# Editing an antibody against a DUF779 domain-containing protein

The target, a DUF779 domain-containing protein from Betaproteobacteria: MAIQRVVASDAALNLINDLKLRHGELIFHQSGGCCDGSAPMCFAAGEFMLGDADILLGEIGNVPFYMSKSQYEYWKHTQLIIDAIPGNGGMFSLERPSGLRFITRSRLFTDEELSDL

The starting antibody Fv, with its heavy and light variable domains: VH: DVQLQESGPSLVKPSQTLSLTCSVTGDSVTRRLWSWIRKFPGNRLEYMGYVDLEGNPTYNPSLKSRISITRDTSKNQYYLDLNSVTTEDTATYYCANAHGEYWGQGTLVTVSA VL: DIVLTQSPATLSVTPGNSVSLSCRASQSVVDLLHWYQQKSHESPRLLIKFATTLLSGIPSRFSGSGSGTDFTLSINSVETEDFGMYFCQQNFGDHVTFGGGTKLEIK

Computed backbone of the complex, before any changes:
């Protein structure tokens, strides 16, 4: 089974499905940061300007998940696990009216997982 | 090529309502989050508020009692109303998408007796 | 309110030299900190989003660093078109604020 660099919890997948029904095609952008509690941002496709330095890390719930090259260098040994918890989403992120927010959790890849990437 | 253009009066008397229009071309007003920002004399910027994809506004708390941001999807425009203005509301007013990627050219509004 | 304090207020530099502009937040904004340039008679221009991510079309001599409360905009080898005002902006929590700005001027 291919190892994914980004995955989502069931709670995050449920929120993604709700947002797709309301807004159509979505994208995620990891906001940066270095620590737990970093906020992945959820935007409607075409609403947010992607730059030359943004890369596609993978997909969650069939939604593309982007990150900057500089953030990738920080996170590249880590699997990102996108969760949804009670709270306010980041300003301008689509989940904000829902009373839920996306949050990035992480774990280090094992040496075997890294070799399979 | 999203383009924004502010329009409205350049002079408003104290205690009146300042009303500005932002005309959006190159995209639908329903597809982005739209904001108003103003720049005071002395180069201080203030974020006034924005409307989300569903038209729900969020306002700067310091303005909350006086401000209204609305949109008209049929005209592809969104609006600023600022009530009970004083000379301290003299500023250049900008419309922009909430992410700050596209800006209008700005319009100077002077509040003077 | 989250207060963003920019320093210095004015920075004089000879073209070709490198500079760093500081933005300090009164409480953590994680990385929801953005940098704008505004030249005379122009609208603000977004340079860097989320503390470190350079927007498309912005010269690579611009870079951003920091997280939490301390942020830096760096310009490697300043060019004459870089002179103007620089503002930081945060969108953490419920209220967007700007810093007071740094004026970058020719020495």
């Amino acid at each position: 089974m291919a190892i994914q660099r980004v995955v989502a919890s069931d709670a995050a997948l449920n929120l993604i499905n709700d947002l797709k029904l309301r807004h159509g095609e979505l994208i995620f952008h990891q906001s940066g940061g270095c620590c737990d509690g970093s906020a992945p941002m959820c935007f409607a496709a075409g609403e947010f300007m992607l730059g030359d330095a943004d890369i596609l890390l993978g997909e969650i719930g069939n939604v593309p998940f982007y990150m900057s090259k500089s953030q990738y260098e920080y996170w590249k040994h880590t699997q990102l696990i996108i969760d949804a918890i009670p709270g306010n989403g980041g300003m301008f992120s689509l989940e904000r009216p829902s009373g839920l927010r996306f949050i990035t959790r992480s774990r280090l890849f094992t040496d075997e997982e890294l070799s399979d990437l | 090529d999203v383009q924004l253009q502010e329009s409205g009066p350049s002079l408003v008397k104290p205690s009146q309502t300042l009303s500005l229009t932002c005309s959006v071309t190159g995209d639908s007003v329903t597809r982005r989050l739209w904001s108003w920002i103003r720049k005071f004399p002395g180069n201080r910027l203030e974020y006034m508020g924005y409307v989300d994809l569903e038209g729900n506004p969020t306002y700067n708390p310091s303005l909350k009692s006086r401000i209204s941001i609305t949109r008209d999807t049929s005209k592809n425009q969104y609006y600023l109303d600022l009530n009970s203005v004083t000379t301290e509301d003299t500023a250049t007013y900008y419309c922009a998408n909430a992410h700050g990627e596209y800006w209008g050219q700005g319009t100077l509004v002077t509040v003077s007796a | 309110d989250i207060v963003l304090t920019q320093s210095p207020a004015t920075l004089s530099v000879t073209p070709g030299n490198s500079v760093s502009l500081s933005c300090r937040a009164s409480q953590s904004v994680v990385d929801l900190l953005h940098w704008y340039q505004q030249k005379s008679h122009e609208s603000p221009r977004l340079l860097i989003k989320f503390a470190t991510t350079l927007l498309s079309g912005i010269p690579s001599r611009f870079s951003g660093s920091g997280s939490g409360t301390d942020f830096t905009l760096s310009i490697n080898s300043v060019e004459t078109e870089d002179f103007g005002m620089y503002f930081c902006q945060q969108n953490f929590g419920d209220h967007v604020t700007f810093g007071g700005g740094t004026k970058l001027e020719i020495k």

The target site mixes oily and polar surfaces. Its Phe43, Phe48, Met91 and Phe92 offer hydrophobic packing, a loop from Gly46 to Ala53 presents acidic side chains and backbone groups, and a helix carries Arg22 and His23. Antibody residues are always labelled heavy or light and numbered sequentially along each chain; unlabelled residues belong to the target.

Every structure and binding outcome here comes from computational prediction, and none is measured. Each design is compared with the parent sequence, the best so far, and only a design that improves on it is carried forward.

## Heavy CDR-H2 and the hydrophobic surface

The first design is heavy Leu53Phe + light Gly93Asp. Heavy Leu53 rests against target His23 and Leu94, while light Gly93 grazes Met91. Versus the parent sequence, this design is predicted to bind worse. It yields no reliable model of the complex, so contacts cannot tell us whether the ring or the new charge is responsible.

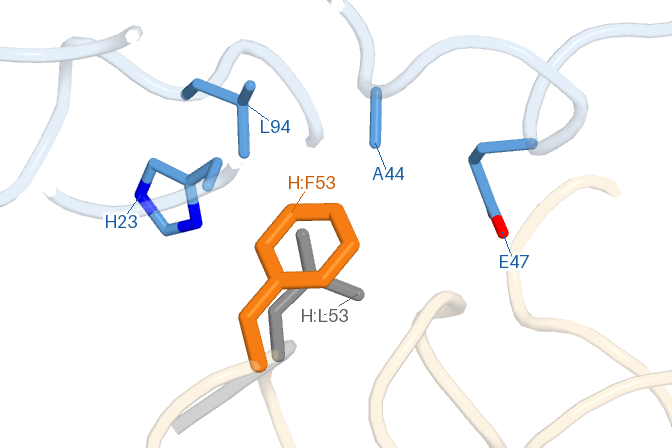
Heavy Leu53Phe, with the old side chain in gray, the new one in orange, and target His23, Ala44, Glu47 and Leu94 in blue. Each close-up shows one of several predicted models, with close polar atoms joined by dashes; only those that persist from model to model count as bonds in the text.

Next comes heavy Tyr50Trp + heavy Glu54Asp + light Leu54Asn. Heavy Tyr50 lies against Met91 and Phe92, heavy Glu54 forms a salt bridge with Arg22 and touches His23, and light Leu54 has no consistent partner. The predicted outcome is a gain in binding, making this the parent sequence.

The tryptophan keeps the same partners, the aspartate keeps the salt bridge, and the asparagine brushes Gly51 and Asp52. Light Thr52 also gains a hydrogen bond to Ser70. A broader ring may cover the hydrophobic surface better, but no edit can be credited alone.

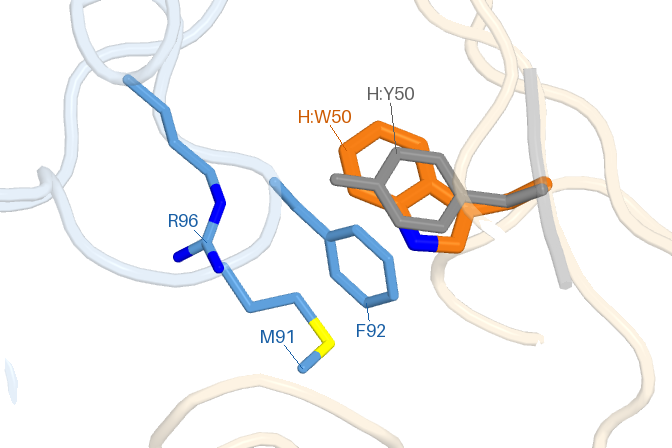
Heavy Tyr50Trp beside target Met91, Phe92 and Arg96.

Heavy Asp54Glu + heavy His99Tyr changes the partner of Arg22 and a CDR-H3 histidine that sits among Phe43, Phe48 and Phe92, hydrogen bonding to Glu47. If these edits are made, binding is expected to be far poorer. No dependable binding arrangement emerges. Since glutamate fits at heavy 54 in the starting antibody, the likelier problem is a tyrosine too large for the histidine's space.

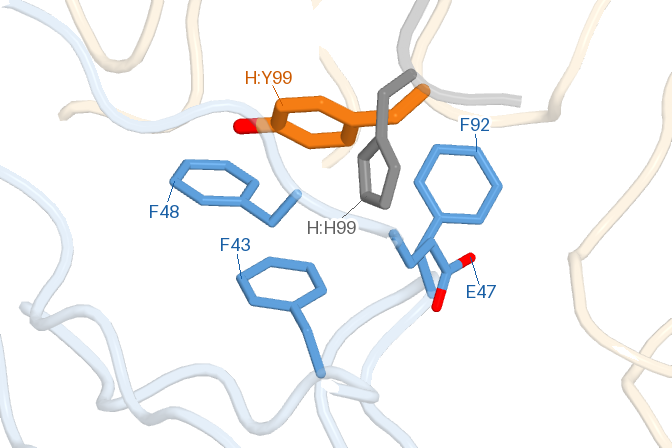
Heavy His99Tyr among target Phe43, Glu47, Phe48 and Phe92.

Heavy Leu53Arg + light Ser56Glu + light His95Tyr replaces the leucine against His23 and Leu94, a serine skimming Gly51 and Asp52, and a histidine just reaching Met91. With these edits in place, predicted binding falls. The complex is too uncertain to read contacts from, though putting a charge beside oily Leu94 could be costly.

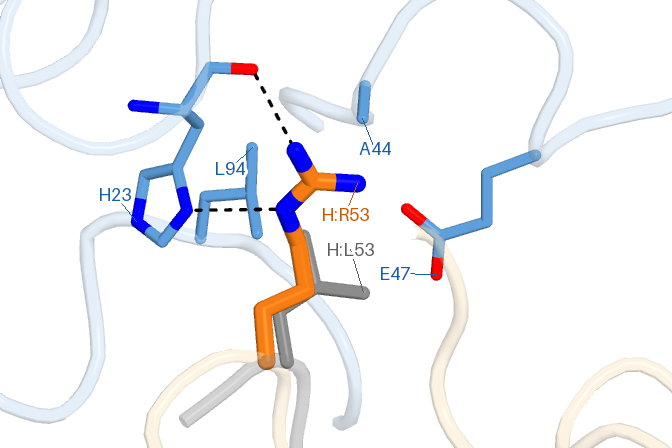
Heavy Leu53Arg near target His23, Ala44, Glu47 and Leu94.

Heavy Trp50Tyr + heavy His99Met alters neighbours of target Phe92: the tryptophan also covers Met91, and the histidine also meets Phe43, Glu47 and Phe48. Compared with the parent sequence, the pair binds worse in the prediction. There is no trustworthy structure to explain this. Methionine lacks histidine's ring and hydrogen-bonding nitrogens, but the smaller ring at heavy 50 may matter too.

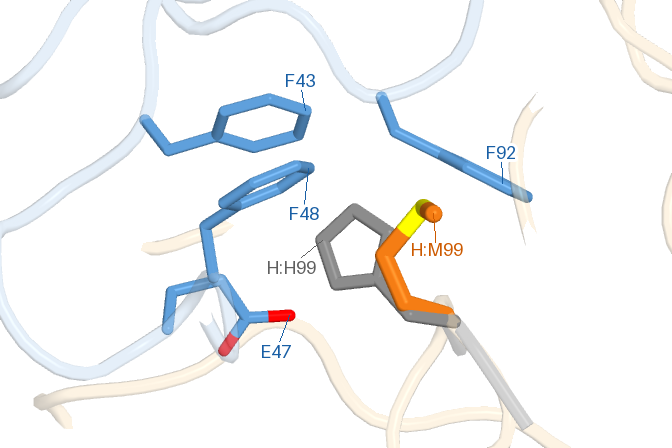
Heavy His99Met among target Phe43, Glu47, Phe48 and Phe92.

## Along the target loop at Met49

Heavy Glu101Phe replaces a CDR-H3 glutamate that leans on Met49 and hydrogen bonds to its backbone. The computed outcome is a gain in binding, and the edit joins the parent sequence.

The ring lies against Glu47 and Met49. Heavy Arg32 trades its bond to the Glu47 backbone for a salt bridge, and light Phe50 reaches Phe43. Heavy His99 now presses against Glu47 without a hydrogen bond and leaves Phe48. Removing a negative charge near Glu47 while adding hydrophobic surface probably outweighs the lost hydrogen bonds.

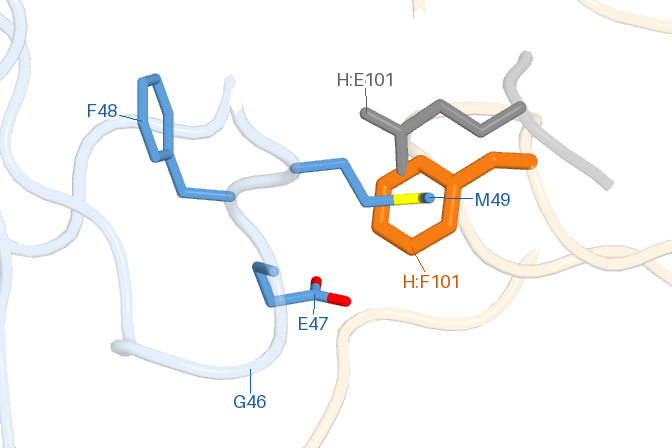
Heavy Glu101Phe alongside target Gly46, Glu47, Phe48 and Met49.

Light Ser56Val changes a CDR-L2 residue in glancing contact with Leu50 and Gly51. If it is made, binding is expected to be comparable, so the serine stays. Valine makes the same faint contacts, suggesting that it lies too far out to bury much of its added surface.

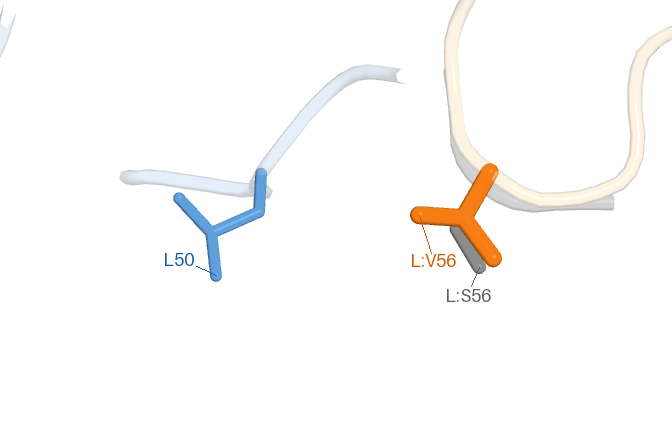
Light Ser56Val near target Leu50.

## Packing from both chains

In heavy Leu53Met + light Leu32Met, the heavy leucine contacts His23 and Leu94, and the light one, in CDR-L1, only grazes Ser31. With both methionines in place, predicted binding rises, and both are carried forward.

Heavy Met53 meets His23 and Ala44, light Met32 settles against Ser31, and light Asn91 picks up Met91. Flexible, unbranched side chains may follow these surfaces better than leucine does, although their contributions cannot be separated.

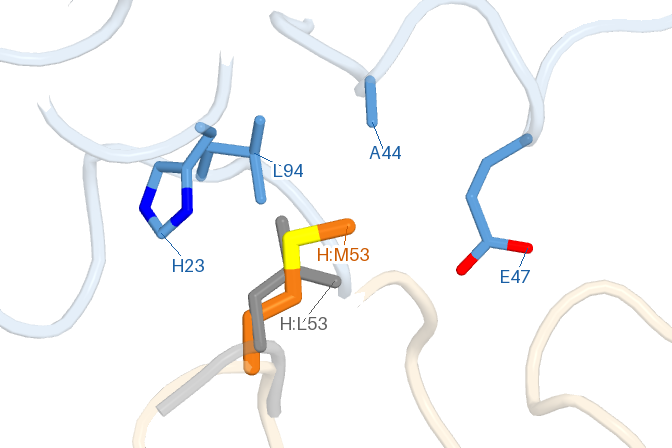
Heavy Leu53Met with target His23, Ala44, Glu47 and Leu94.

Now consider heavy Phe101Ala + light Thr53Val + light Asn91His. The phenylalanine covers Glu47 and Met49, the threonine touches Gly51 and Ala53, and the asparagine contacts Met91 and Phe92. Versus the parent sequence, this design is predicted to bind far worse.

The alanine scarcely reaches Met49, the valine loses Ala53, and the histidine retains both partners. Light Asn54 also loses a backbone hydrogen bond to Asp52. Removing a ring that helped on its own is a plausible cause, with the light edits possibly adding to it.

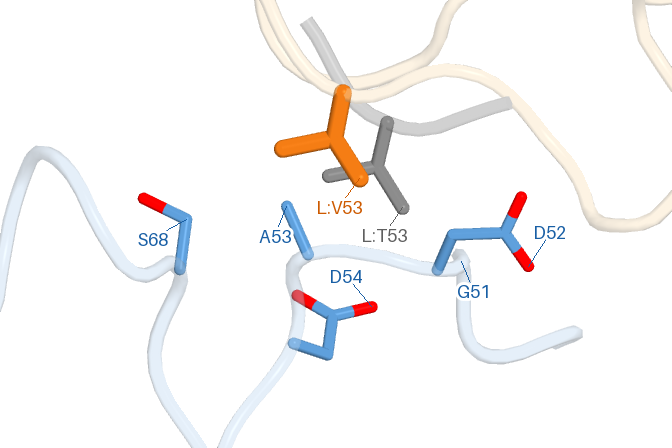
Light Thr53Val near target Gly51, Asp52, Ala53, Asp54 and Ser68.

## The acidic loop and light CDR-L3

Heavy Arg32Lys + light Asn54Leu involves both ends of the target's acidic loop. The CDR-H1 arginine bonds to the Gly46 backbone and forms a salt bridge with Glu47, while the asparagine holds Asp52 through packing and backbone hydrogen bonds. The modelled outcome is a loss of binding.

The backbone bonds survive, but the lysine lacks the salt bridge and the leucine loses the packing with Asp52. Either loss could contribute. Keeping a positive charge does not guarantee keeping its interaction.

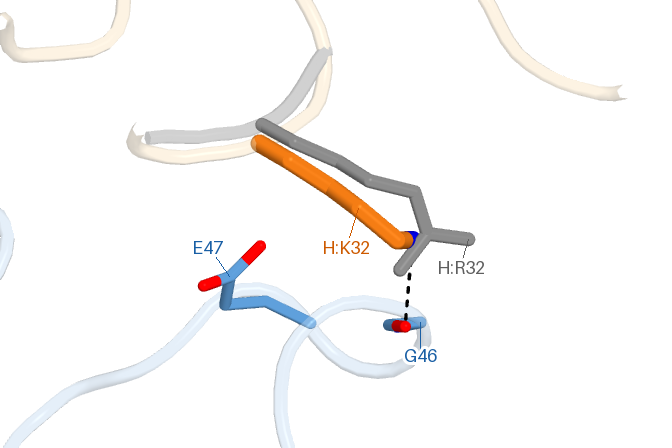
Heavy Arg32Lys beside target Gly46 and Glu47.

Light Thr52Ser + light Gly93Lys edits a threonine that skims Asp52 and Ala53 and a glycine at the edge of Met91. With these edits made, binding is expected to be better, and the design becomes the parent sequence. Both new residues still touch the target only faintly, the serine now brushing Ser70 as well, and light Asn91 loses Met91. The contacts do not explain the gain.

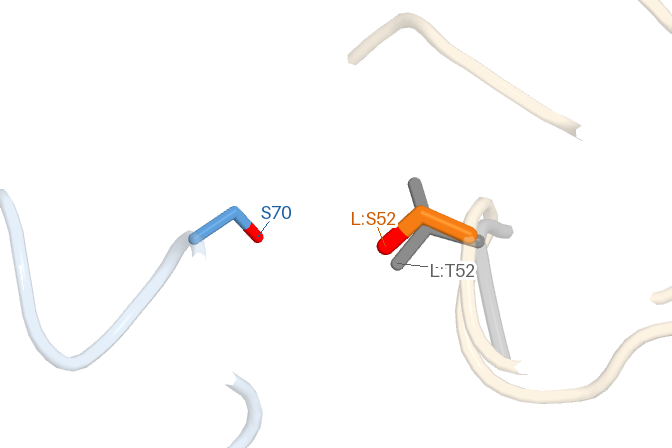
Light Thr52Ser near target Ser70.

Heavy Arg32His + light Phe92Val replaces the arginine holding Gly46 and Glu47 and a CDR-L3 ring that grazes Gly37 and Met91. With the pair in place, predicted binding stays level, and the parent sequence is unchanged.

The histidine lies against Gly46 and Glu47 and hydrogen bonds to the latter. The valine has no steady contact, while light Asp94 gains a salt bridge to Arg96. A hydrogen bond to Glu47 may stand in for the arginine's salt bridge, or the gain elsewhere may compensate.

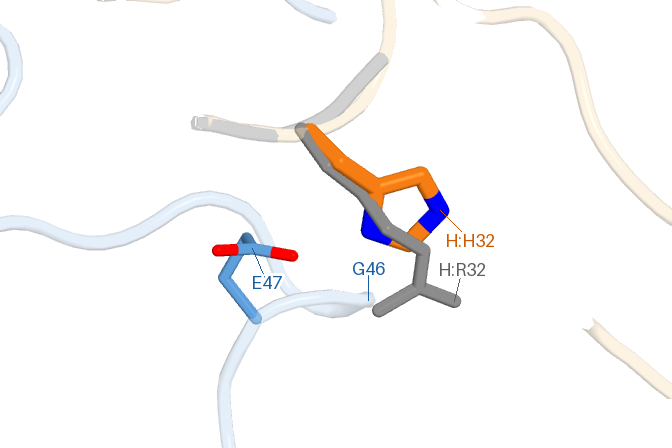
Heavy Arg32His beside target Gly46 and Glu47.

Heavy Arg32Lys + light Asn91Pro changes that same arginine and the asparagine resting on target Phe92. Against the parent sequence, the design is computed to bind far worse.

The lysine again lacks the salt bridge, and heavy Asn97 loses its hydrogen bond to Glu47. The proline still touches Phe92, but its rigid backbone may distort CDR-L3, which could explain a steeper drop than in the earlier design with heavy Lys32.

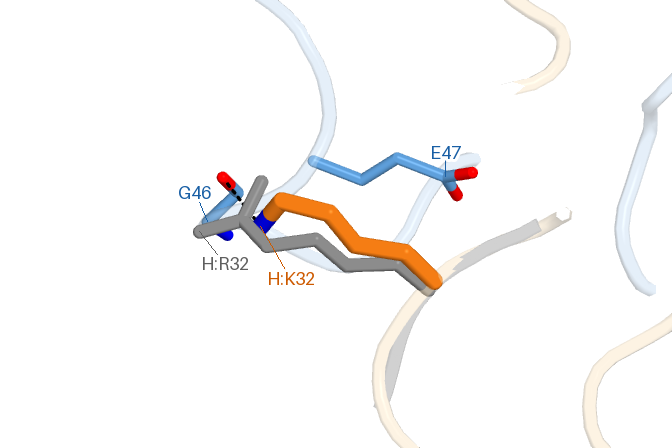
Heavy Arg32Lys with Gly46 and Glu47 of the target.

## Around the target's aromatic residues

In heavy Ala98Ile + light Ser56Met, the alanine sits against Phe92 and the serine just reaches Leu50. The predicted outcome is a loss of binding. The isoleucine keeps contact with Phe92, but heavy Leu33 loses it, and the methionine remains peripheral. Crowding by the branched isoleucine is a reasonable inference, though that edit is not tested alone.

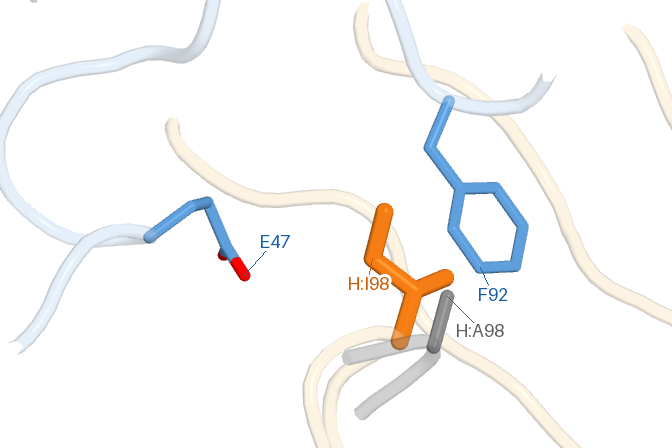
Heavy Ala98Ile near target Glu47 and Phe92.

Light Phe50Tyr adds a hydroxyl to the CDR-L2 ring lying against His29 and Phe43. If this edit is made, binding is expected to be poorer. The tyrosine keeps His29 but exchanges Phe43 for Ser31. Its hydroxyl probably favours the more polar neighbour at the expense of aromatic packing.

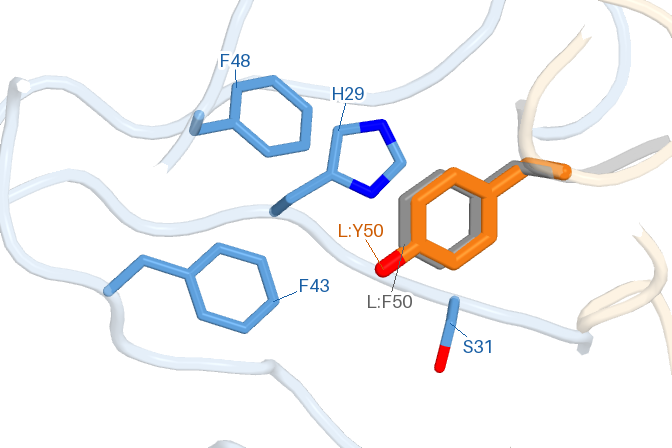
Light Phe50Tyr among target His29, Ser31, Phe43 and Phe48.

Heavy Trp50Ile + heavy His99Lys replaces the tryptophan on Met91 and Phe92 and the histidine against Phe43, Glu47 and Phe92. With these in place, predicted binding falls sharply. The isoleucine retains its partners, but the lysine hardly engages any of the histidine's. Despite nearby Glu47, a flexible charged chain seems ill suited to this aromatic pocket, and the smaller isoleucine may also bury less surface.

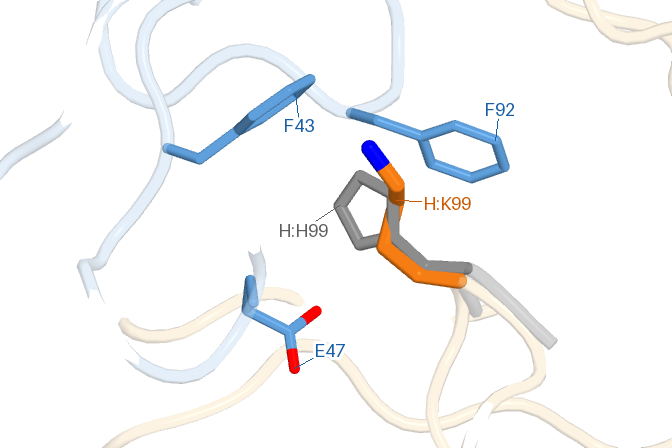
Heavy His99Lys among target Phe43, Glu47 and Phe92.

## The edges at Arg22 and Asp52

Heavy Asp54Pro + light Asn54Leu changes an aspartate that by now only brushes Arg22, His23 and Pro97, and the asparagine bonded to Asp52. Versus the parent sequence, the design is predicted to bind far worse.

The proline just grazes His23, and this time the leucine loses the backbone hydrogen bonds to Asp52. Both designs that restore light Leu54 fare worse, suggesting that asparagine suits this polar spot, while proline may add strain in CDR-H2.

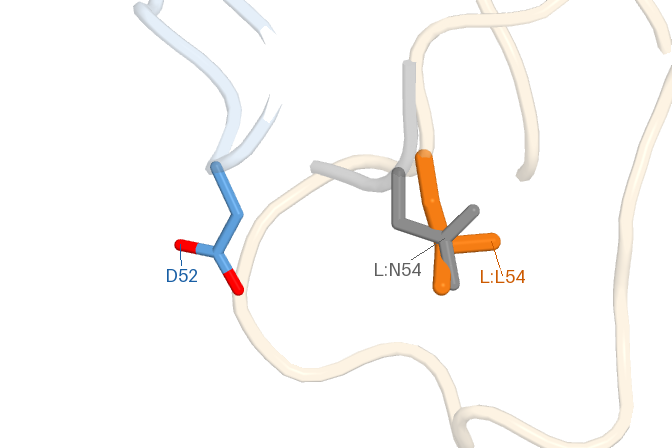
Light Asn54Leu beside target Asp52.

## The whole interface

The best design combines heavy Tyr50Trp + Leu53Met + Glu54Asp + Glu101Phe with light Leu32Met + Thr52Ser + Leu54Asn + Gly93Lys. It is predicted to bind far better than the starting antibody, with a confidently modelled interface.

Its sequence: VH: DVQLQESGPSLVKPSQTLSLTCSVTGDSVTRRLWSWIRKFPGNRLEYMGWVDMDGNPTYNPSLKSRISITRDTSKNQYYLDLNSVTTEDTATYYCANAHGFYWGQGTLVTVSA VL: DIVLTQSPATLSVTPGNSVSLSCRASQSVVDMLHWYQQKSHESPRLLIKFASTNLSGIPSRFSGSGSGTDFTLSINSVETEDFGMYFCQQNFKDHVTFGGGTKLEIK

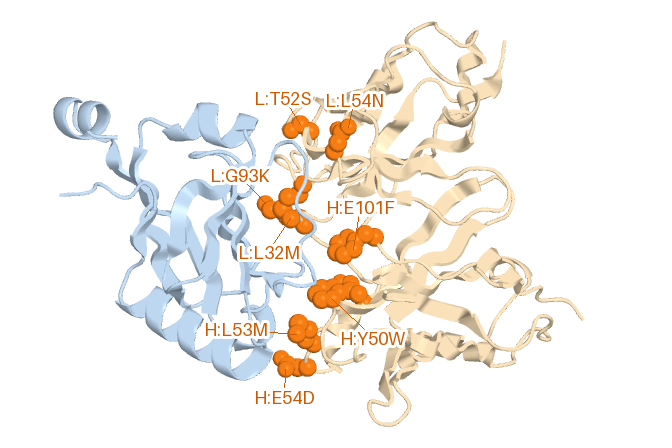
The final complex, with the target in pale blue, the antibody in pale orange, and side chains that differ from the start as orange spheres.

The predictions favour rings on the target's hydrophobic surfaces: heavy Trp50 on Met91 and Phe92, heavy His99 against Phe43 and Phe92, heavy Phe101 along Glu47 and Met49, and light Phe50 on His29 and Phe43. The last two have the clearest support, because single edits test them. Evidence from combined edits points to a small residue at heavy 98 and flexible, nonpolar methionines at heavy 53 and light 32.

Along the acidic loop, the predictions favour polar partners: heavy Arg32 and heavy Asn97 for Glu47, and light Asn54 for Asp52. Light Lys49, never edited, adds a salt bridge to target Asp54.

They disfavour glutamate at heavy 101 and tyrosine at light 50. Less directly, they argue against replacing heavy His99 with tyrosine, methionine or lysine, shrinking heavy Phe101, and placing lysine at heavy 32, phenylalanine or arginine at heavy 53, or proline at heavy 54 or light 91.